An aspartate in a loop of bacterial chromate reductase, just beyond a pair of helical arginines, offered a negative charge beside an otherwise basic stretch of surface. A nanobody directed at this site was varied round by round, each variant being made from and compared with the incumbent, the best design up to that point. All structures and binding outcomes described here were computed, and none came from an assay.

Target sequence: MNAASDNNQDIKILAFAGSLRSGSYNKAILRAAKKLAPKSMNIHIFDLEGIPLYNADVEANGDPGRVMEFKEAIRRSDGLLIATPEYNHGVPAVTKNAIDWASRPAKNAPLNEKPVGILGASPGRTGSARGQSQLRQAFEFTNSYCMPQPEILVSLAHKKFDNDGALTDETTRKYLEKYLEALYDWINKFSDQ

Starting nanobody: QLQLQESGPGLVKPSETLSLTCTVSGGTVTFGNRLWGWIRQPPGKGLEWIGHIRYGRDTNYNPSLENRVTISVDTSKNQFSLKLSSVTAADTAVYYCARLGRRNLRIVHRGQGTLVTVSS

The predicted pose of the binder on its target:
């Protein structure tokens, strides 16, 4: 096969954390994923800073610039990787707001038929399990292909990252590597079907 | 259901440009995880890949044709197009638009095809 076919084999992933704070473990786990990703998997981390709260009146006057950038990054991607915390037993406002914008316009939404991987990290014992479960529900409506297994629920995250935000826990690293392999296979499942 | 429909002139004079449009329904051309492509079948011969485009990412052409071929997207009409310049009788074929698989360029969906004849 010619050289043009080889360029088409790379997978482009748009990743974002459902947190705006710089010290978020969910930002840290995405940075770890980017470092661990195989050469064929290109992870671009998008910062949600500057995306306003979804408002249909705002949308009617044209998408704000950061929203346009976010939607275009999703459209160009082969799939998404979303690291979400859990607030009040559910998906945080920042995470849900990103989904609300990316679900628009309904006819040609960036999220439609998009493969999605979810993971999360928490200093508590649940690893954002309920936040992740609630987020999955949104992808039913957006017609996104959320990967059902494996899960990444990083509990006690404060013990698994160093002060610079680097992942130090070997067991978590191995699970993340397996997760990225599964996400690669998941995305490819839909690119040929 | 995804459907692809070719449109354009069925007769093109030698040295001119063959121009075809594919209208996509039941799917969206602006998804960068989909390969939207053109293939052709000359009379009595097998299928030949012409090229494909991924929205917002890359465009790839058969090396034997790359100097004469352009594939582009019209996002407002949910269409993609083929232009093949400087045609000769060897370019006479049934032309199909298709959604192609990322690996090996397997045909996932295609249109019914349109015959384009290059003749004076």
């Amino acid at each position: 096969m010619n050289a043009a076919s080889d360029n088409n084999q790379d997978i482009k992933i748009l990743a974002f954390a459902g947190s705006l704070r710089s010290g978020s473990y969910n930002k840290a786990i995405l940075r770890a994923a980017k470092k661990l990703a195989p050469k064929s998997m290109n992870i671009h981390i998008f910062d949600l800073e500057g995306i306003p709260l979804y408002n249909a009146d705002v949308e009617a006057n044209g998408d704000p610039g950061r929203v346009m950038e976010f939607k275009e990054a999703i459209r160009r991607s082969d799939g998404l990787l979303i690291a979400t915390p859990e607030y009040n037993h559910g998906v945080p406002a920042v995470t849900k707001n990103a989904i609300d914008w990316a679900s628009r316009p309904a006819k040609n939404a960036p999220l439609n038929e998009k493969p999605v991987g979810i993971l999360g990290a928490s200093p508590g014992r649940t690893g954002s399990a309920r936040g992740q479960s609630q987020l999955r529900q949104a992808f039913e409506f957006t017609n996104s292909y959320c990967m059902p297994q494996p899960e990444i629920l990083v509990s006690l995250a404060h013990k698994k990252f160093d002060n610079d935000g680097a992942l130090t826990d070997e067991t978590t690293r191995k699970y993340l590597e397996k997760y990225l392999e599964a996400l690669y296979d998941w995305i490819n499942k839909f690119s040929d079907q | 259901q995804l459907q692809l429909q070719e449109s354009g002139p069925g007769l093109v004079k030698p040295s001119e440009t063959l121009s075809l449009t594919c209208t996509v329904s039941g799917g969206t051309v602006t998804f960068g995880n989909r390969l939207w492509g053109w293939i052709r079948q000359p009379p009595g011969k097998g299928l030949e890949w012409i090229g494909h485009i991924r929205y917002g990412r890359d465009t790839n052409y058969n090396p034997s044709l790359e100097n004469r071929v352009t594939i582009s997207v019209d996002t407002s009409k949910n269409q993609f197009s083929l232009k093949l310049s400087s045609v000769t009788a060897a370019d006479t074929a049934v032309y199909y638009c298709a959604r192609l698989g990322r690996r090996n360029l397997r045909i996932v969906h295609r249109g019914q095809g349109t015959l384009v004849t290059v003749s004076s």

Numbering runs sequentially along each chain and follows no antibody scheme. In the starting model, that aspartate, target D78, lay against binder N33 and formed a salt bridge with binder R57.

## Round 1: N60K

The N60K variant was predicted to bind more tightly than the starting design. In CDR2, the asparagine had made no lasting contact, whereas the lysine rested against target A3, and binder R57 gained packing against target K12. The longer side chain probably helped by reaching the target's N-terminal segment. The swap was kept.

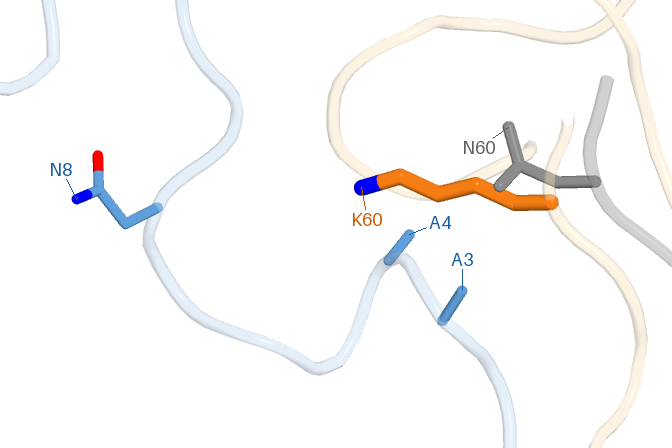
The N60K swap, with the old side chain in gray, the new one in orange and target A3, A4 and N8 in blue. Here and below, any dashes link polar atoms that lie close in one sampled model; the text follows the consensus of the predictions, so the two can differ.

## Round 2: N33M

With N33M, the nanobody was expected to bind far more weakly than the incumbent. This CDR1 asparagine had sat against target D78, and the methionine variant could not be placed reliably on the target. Its contacts were therefore unknown, but a long, nonpolar side chain plausibly suited this polar spot poorly. N33 stayed.

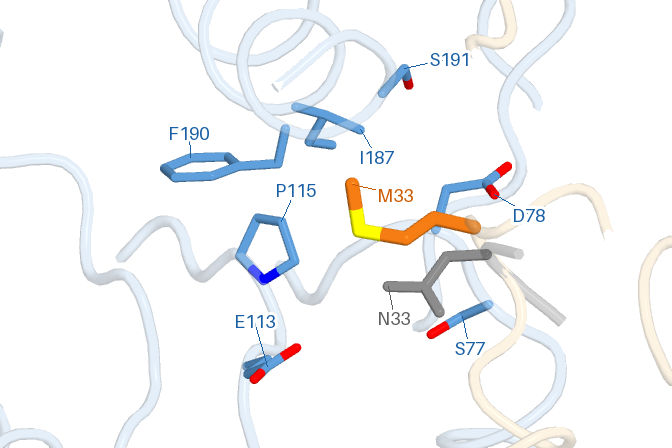
The N33M swap among target residues including D78, P115, I187 and S191.

## Round 3: F31N

F31N greatly improved predicted binding. The CDR1 phenylalanine had leaned on target N108, while the asparagine hydrogen-bonded to target K114. Elsewhere, binder T28 gained a hydrogen bond to target N112, binder R34 one to the backbone of target F190, and binder R54 a salt bridge with target D78. A small amide apparently matched this polar loop better than an aromatic ring and may have let the surrounding residues settle. The variant became the incumbent.

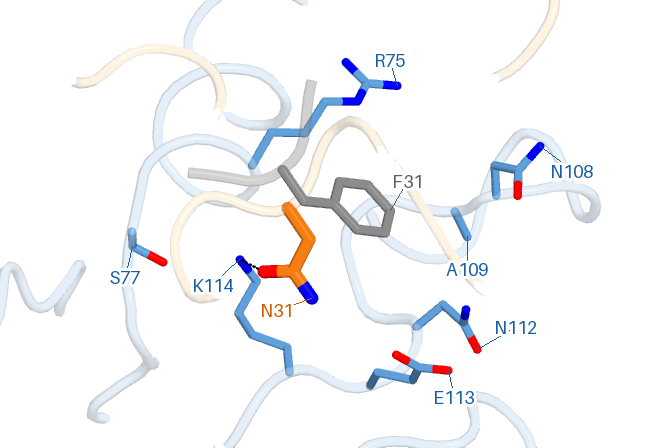
The F31N swap near target N108, N112, E113 and K114.

## Round 4: T30A and G101A

Carrying T30A and G101A, the binder was modelled as attaching more firmly. In CDR1, the threonine had only grazed target R75 and N108, and the alanine still grazed R75. In CDR3, A101 packed against target D192, which the glycine had hardly reached. Binder N33 gained contacts with target P115 and S191, and the backbone of binder T28 bonded to target E113. The added methyl may have filled a small gap, but neither swap was tested alone. Both were carried forward.

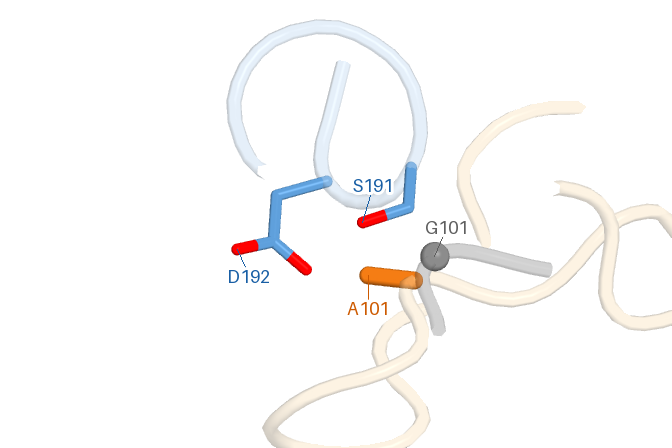
The G101A swap beside target S191 and D192.

## Round 5: T28L

In CDR1, T28L weakened predicted binding. The threonine had hydrogen-bonded to target N108 and N112 and, through its backbone, to E113. Leucine kept only the packing against N108, and the binder's framework residue N78 lost its contact there. Removing a hydroxyl that faced the target's amides was a likely cost. T28 was retained.

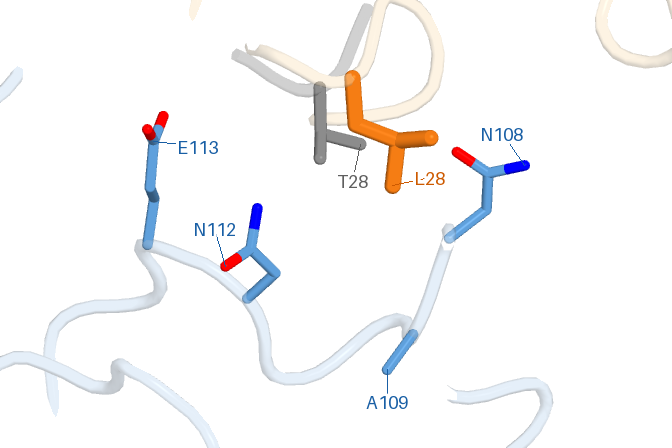
The T28L swap with target N108, A109, N112 and E113.

## Round 6: R57G

The R57G complex was computed to be less tight than the incumbent's. Despite lying near the like charge of target K12, this CDR2 arginine had packed against it, paired with target D78 and bonded to the backbone of target R76. Glycine merely brushed K12, and binder T28 lost its hydrogen bonds. New contacts, including one from the backbone of binder G56 to K12, evidently did not compensate. The swap was dropped.

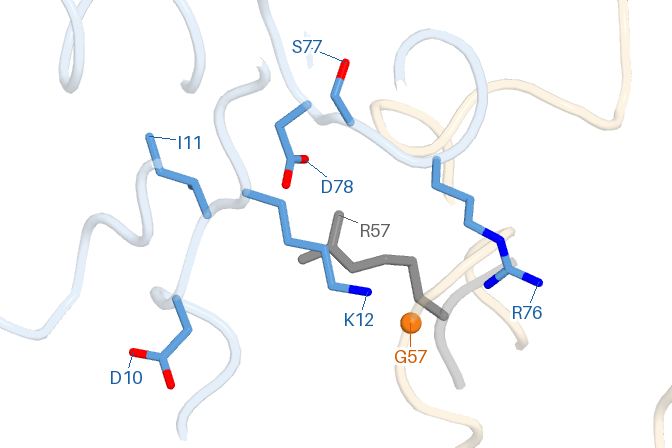
The R57G swap near target K12, R76 and D78.

## Round 7: N31S and L105F

The variant with N31S and L105F was expected to bind more weakly. Serine preserved the CDR1 hydrogen bond to target K114, and in CDR3 the phenylalanine, like the leucine, only skimmed the target's N-terminus. Other contacts shifted: among gains and losses, binder N33 acquired a bond to target K114 but gave up its bond to the D78 backbone and its packing on P115. The shorter serine might have displaced CDR1, although the loss could not be assigned to either swap. Neither was kept.

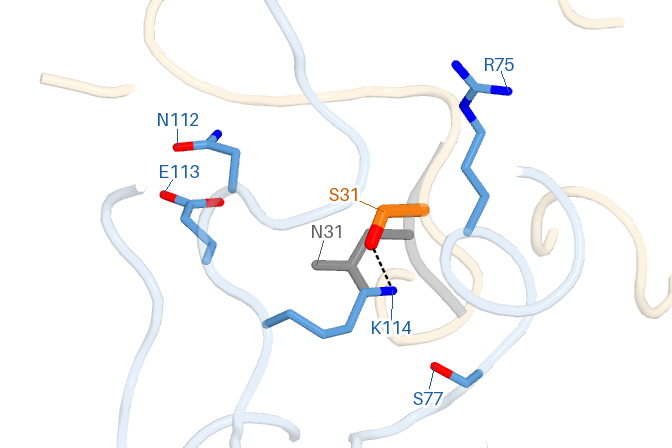
The N31S swap with target R75, N112 and K114.

## Round 8: T28S

T28S impaired predicted binding. Serine still touched target N108 but, despite its hydroxyl, made none of the threonine's hydrogen bonds to target N108, N112 and E113. Taken with the leucine result, this suggested that the position needed both a hydroxyl and the branched shape that holds it in place. The incumbent stood.

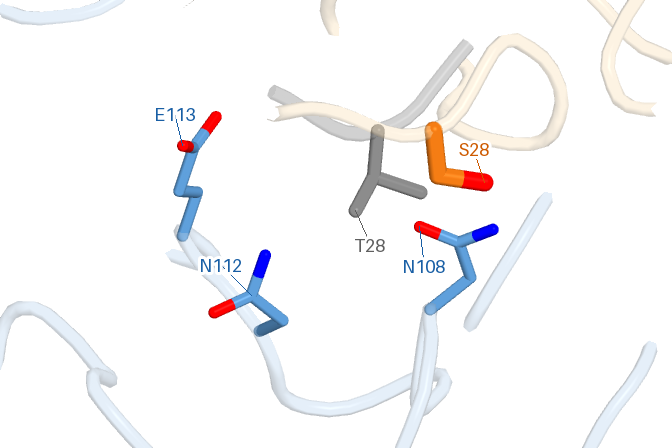
The T28S swap beside target N108, N112 and E113.

## Round 9: R102K

Carrying R102K, the binder was predicted to attach about as firmly as before. The CDR3 arginine had engaged target N8, N188, S191 and D192. Lysine held on to N8 alone among these and added a salt bridge with target D78, which may have offset the lost hydrogen bonds. R102 remained.

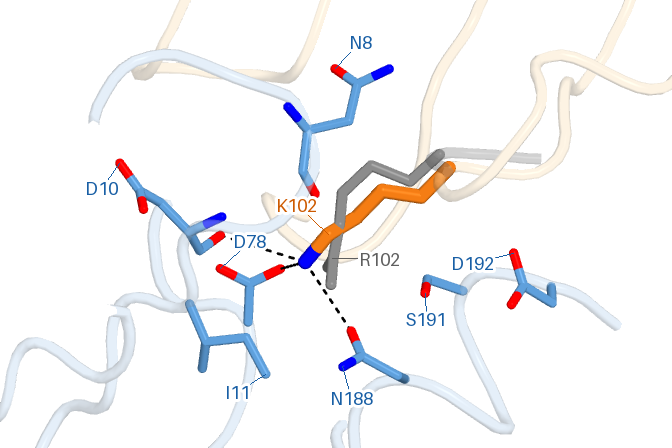
The R102K swap among target N8, D78, N188, S191 and D192.

## Round 10: R103H

In CDR3, R103H left computed binding essentially unchanged. Histidine replaced the arginine's salt bridge to target D192 with a hydrogen bond, kept the packing and backbone bond there, and also met target N188. A full positive charge thus seemed dispensable. The swap was not adopted.

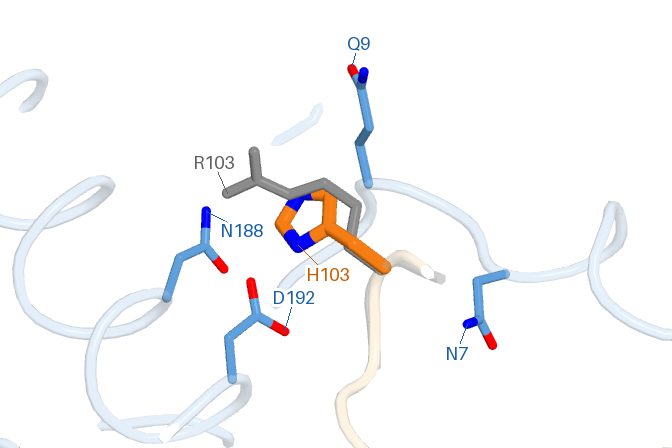
The R103H swap with target N7, Q9, N188 and D192.

## Round 11: G27A

The G27A complex was modelled as roughly as tight as the incumbent's. Either residue at this CDR1 position lay at the fringe of target N108 and E113, apparently leaving room for a methyl. Binder N33 and R102 lost some hydrogen bonding while binder V108 gained contact with target Q193, with little net effect. G27 stayed.

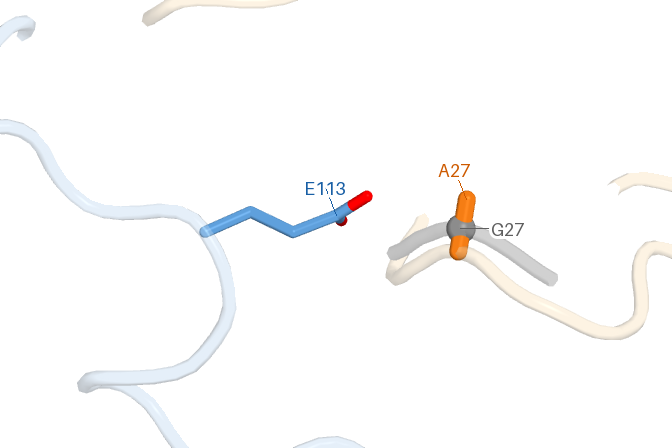
The G27A swap beside target E113.

## Round 12: R54S and R106I

With R54S and R106I together, much weaker binding was expected. In CDR2, R54 had formed a salt bridge with target D78 and bonded to the backbone of target D10; in CDR3, R106 had bonded to the backbone of target D192. Neither replacement kept a stable contact, and binder T28 and N33 also lost interactions, despite some gains near the target's C-terminus. Losing long, cationic donors beside acidic residues was a plausible cause, though this round did not separate the swaps. Both were discarded.

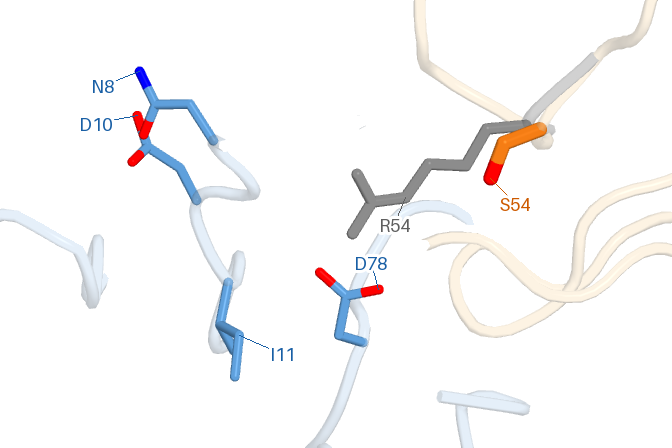
The R54S swap with target N8, D10, I11 and D78.

## Round 13: G32F

G32F severely impaired predicted binding. The CDR1 glycine had made a main-chain hydrogen bond with the backbone of target R75, and no dependable arrangement emerged for the phenylalanine variant. So close an approach between backbones probably left no space for a ring. G32 was retained.

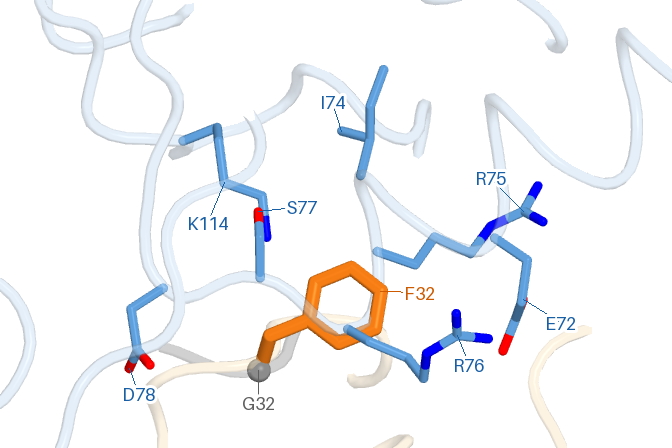
The G32F variant laid onto the earlier design's pose, near target R75, R76, S77 and D78.

## Round 14: L105D

Carrying L105D, the binder was computed to hold the target with about equal firmness. The CDR3 leucine had scarcely reached target M1 and A3, while the aspartate rested on target N2. Tolerance of so different a side chain suggested a peripheral position. The incumbent was unchanged.

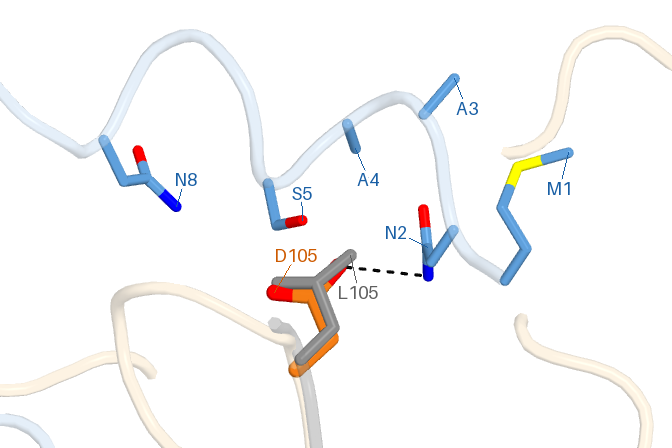
The L105D swap near target M1, N2 and A3.

## Round 15: R106H

In CDR3, R106H left predicted binding much as it was. Histidine lost the arginine's bond to the backbone of target D192 and found no steady partner. That bond therefore appeared expendable, pointing to R54S as the likelier cause of the loss in round 12, although isoleucine at 106 was never tested alone. R106 stayed.

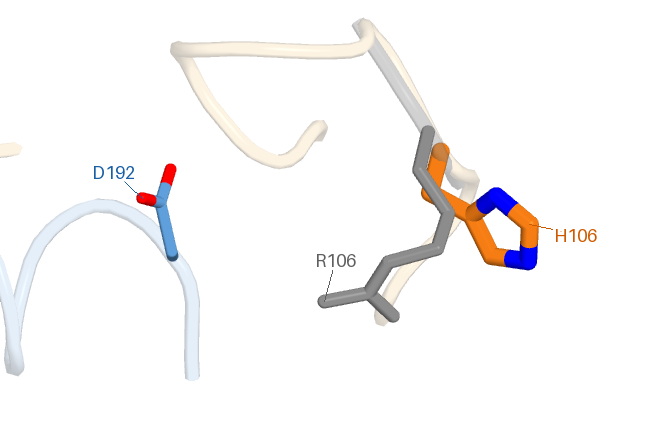
The R106H swap beside target D192.

## Round 16: I107V

The I107V variant was predicted to bind about as tightly as the incumbent. Neither side chain at this CDR3 position made persistent contact with the target, so the trimming presumably went unfelt at the interface. The swap was not carried forward.

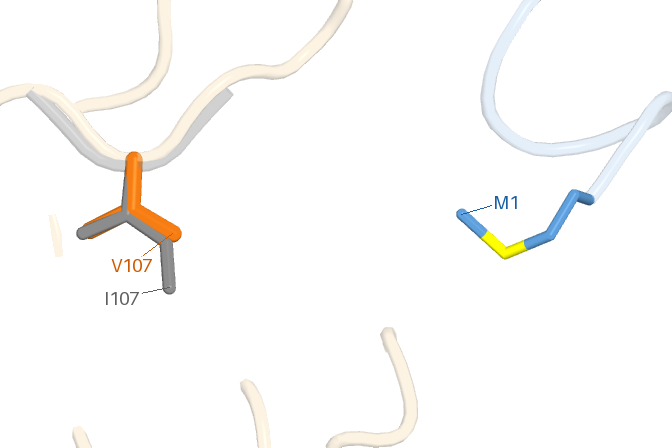
The I107V swap with target M1.

## Round 17: A30R and A101G

The variant with A30R and A101G was expected to bind far more weakly. In CDR1, the arginine formed a salt bridge with target E72 but pressed against the like-charged target R75, which alanine had only grazed. In CDR3, the return to glycine gave up the packing on target D192. Binder T28 also lost its hydrogen bonds. Repulsion or crowding at R75 and the missing methyl could each have contributed. Both swaps were rejected.

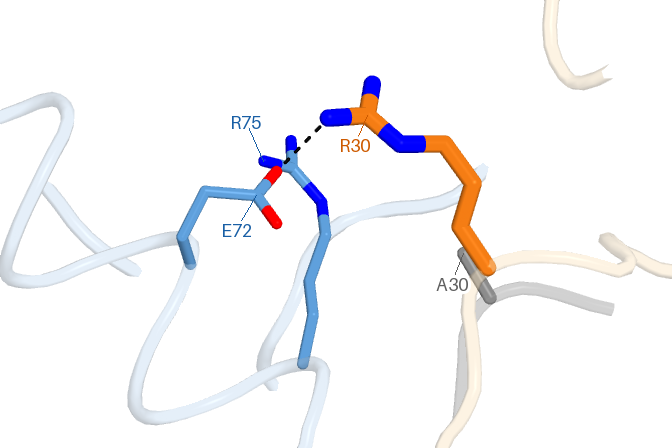
The A30R swap beside target E72 and R75.

## What the target favored

The best design was the incumbent from round 4, carrying T30A, F31N, N60K and G101A, and it was predicted to bind far more tightly than the start.

Final nanobody: QLQLQESGPGLVKPSETLSLTCTVSGGTVANGNRLWGWIRQPPGKGLEWIGHIRYGRDTKYNPSLENRVTISVDTSKNQFSLKLSSVTAADTAVYYCARLARRNLRIVHRGQGTLVTVSS

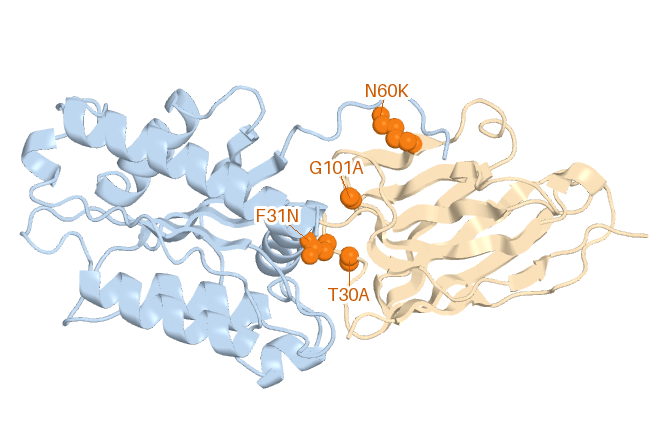
The whole final complex, with the target in pale blue, the binder in pale orange and the side chains that differ from the start as orange spheres.

The predictions favored a compact, polar CDR1: threonine at 28 for target N108 and N112, asparagine at 31 for target K114, glycine at 32 against the backbone of target R75, and asparagine at 33 for the backbones of target D78, I187 and S191. In CDR2 they favored arginine at 57, and probably at 54, to pair with target D78, with lysine at 60 reaching toward the target's N-terminus. Alanines at binder positions 30 and 101 were favored as a pair.

Binder positions 27, 102, 103 and 105 to 107 accepted the single swaps tried without predicted gain or loss, even where contacts were extensive. The predictions argued against bulky nonpolar side chains at 28 and 31 to 33, against even serine at 28, against removing the arginines around target D78 and, more tentatively, against placing a large positive side chain beside target R75.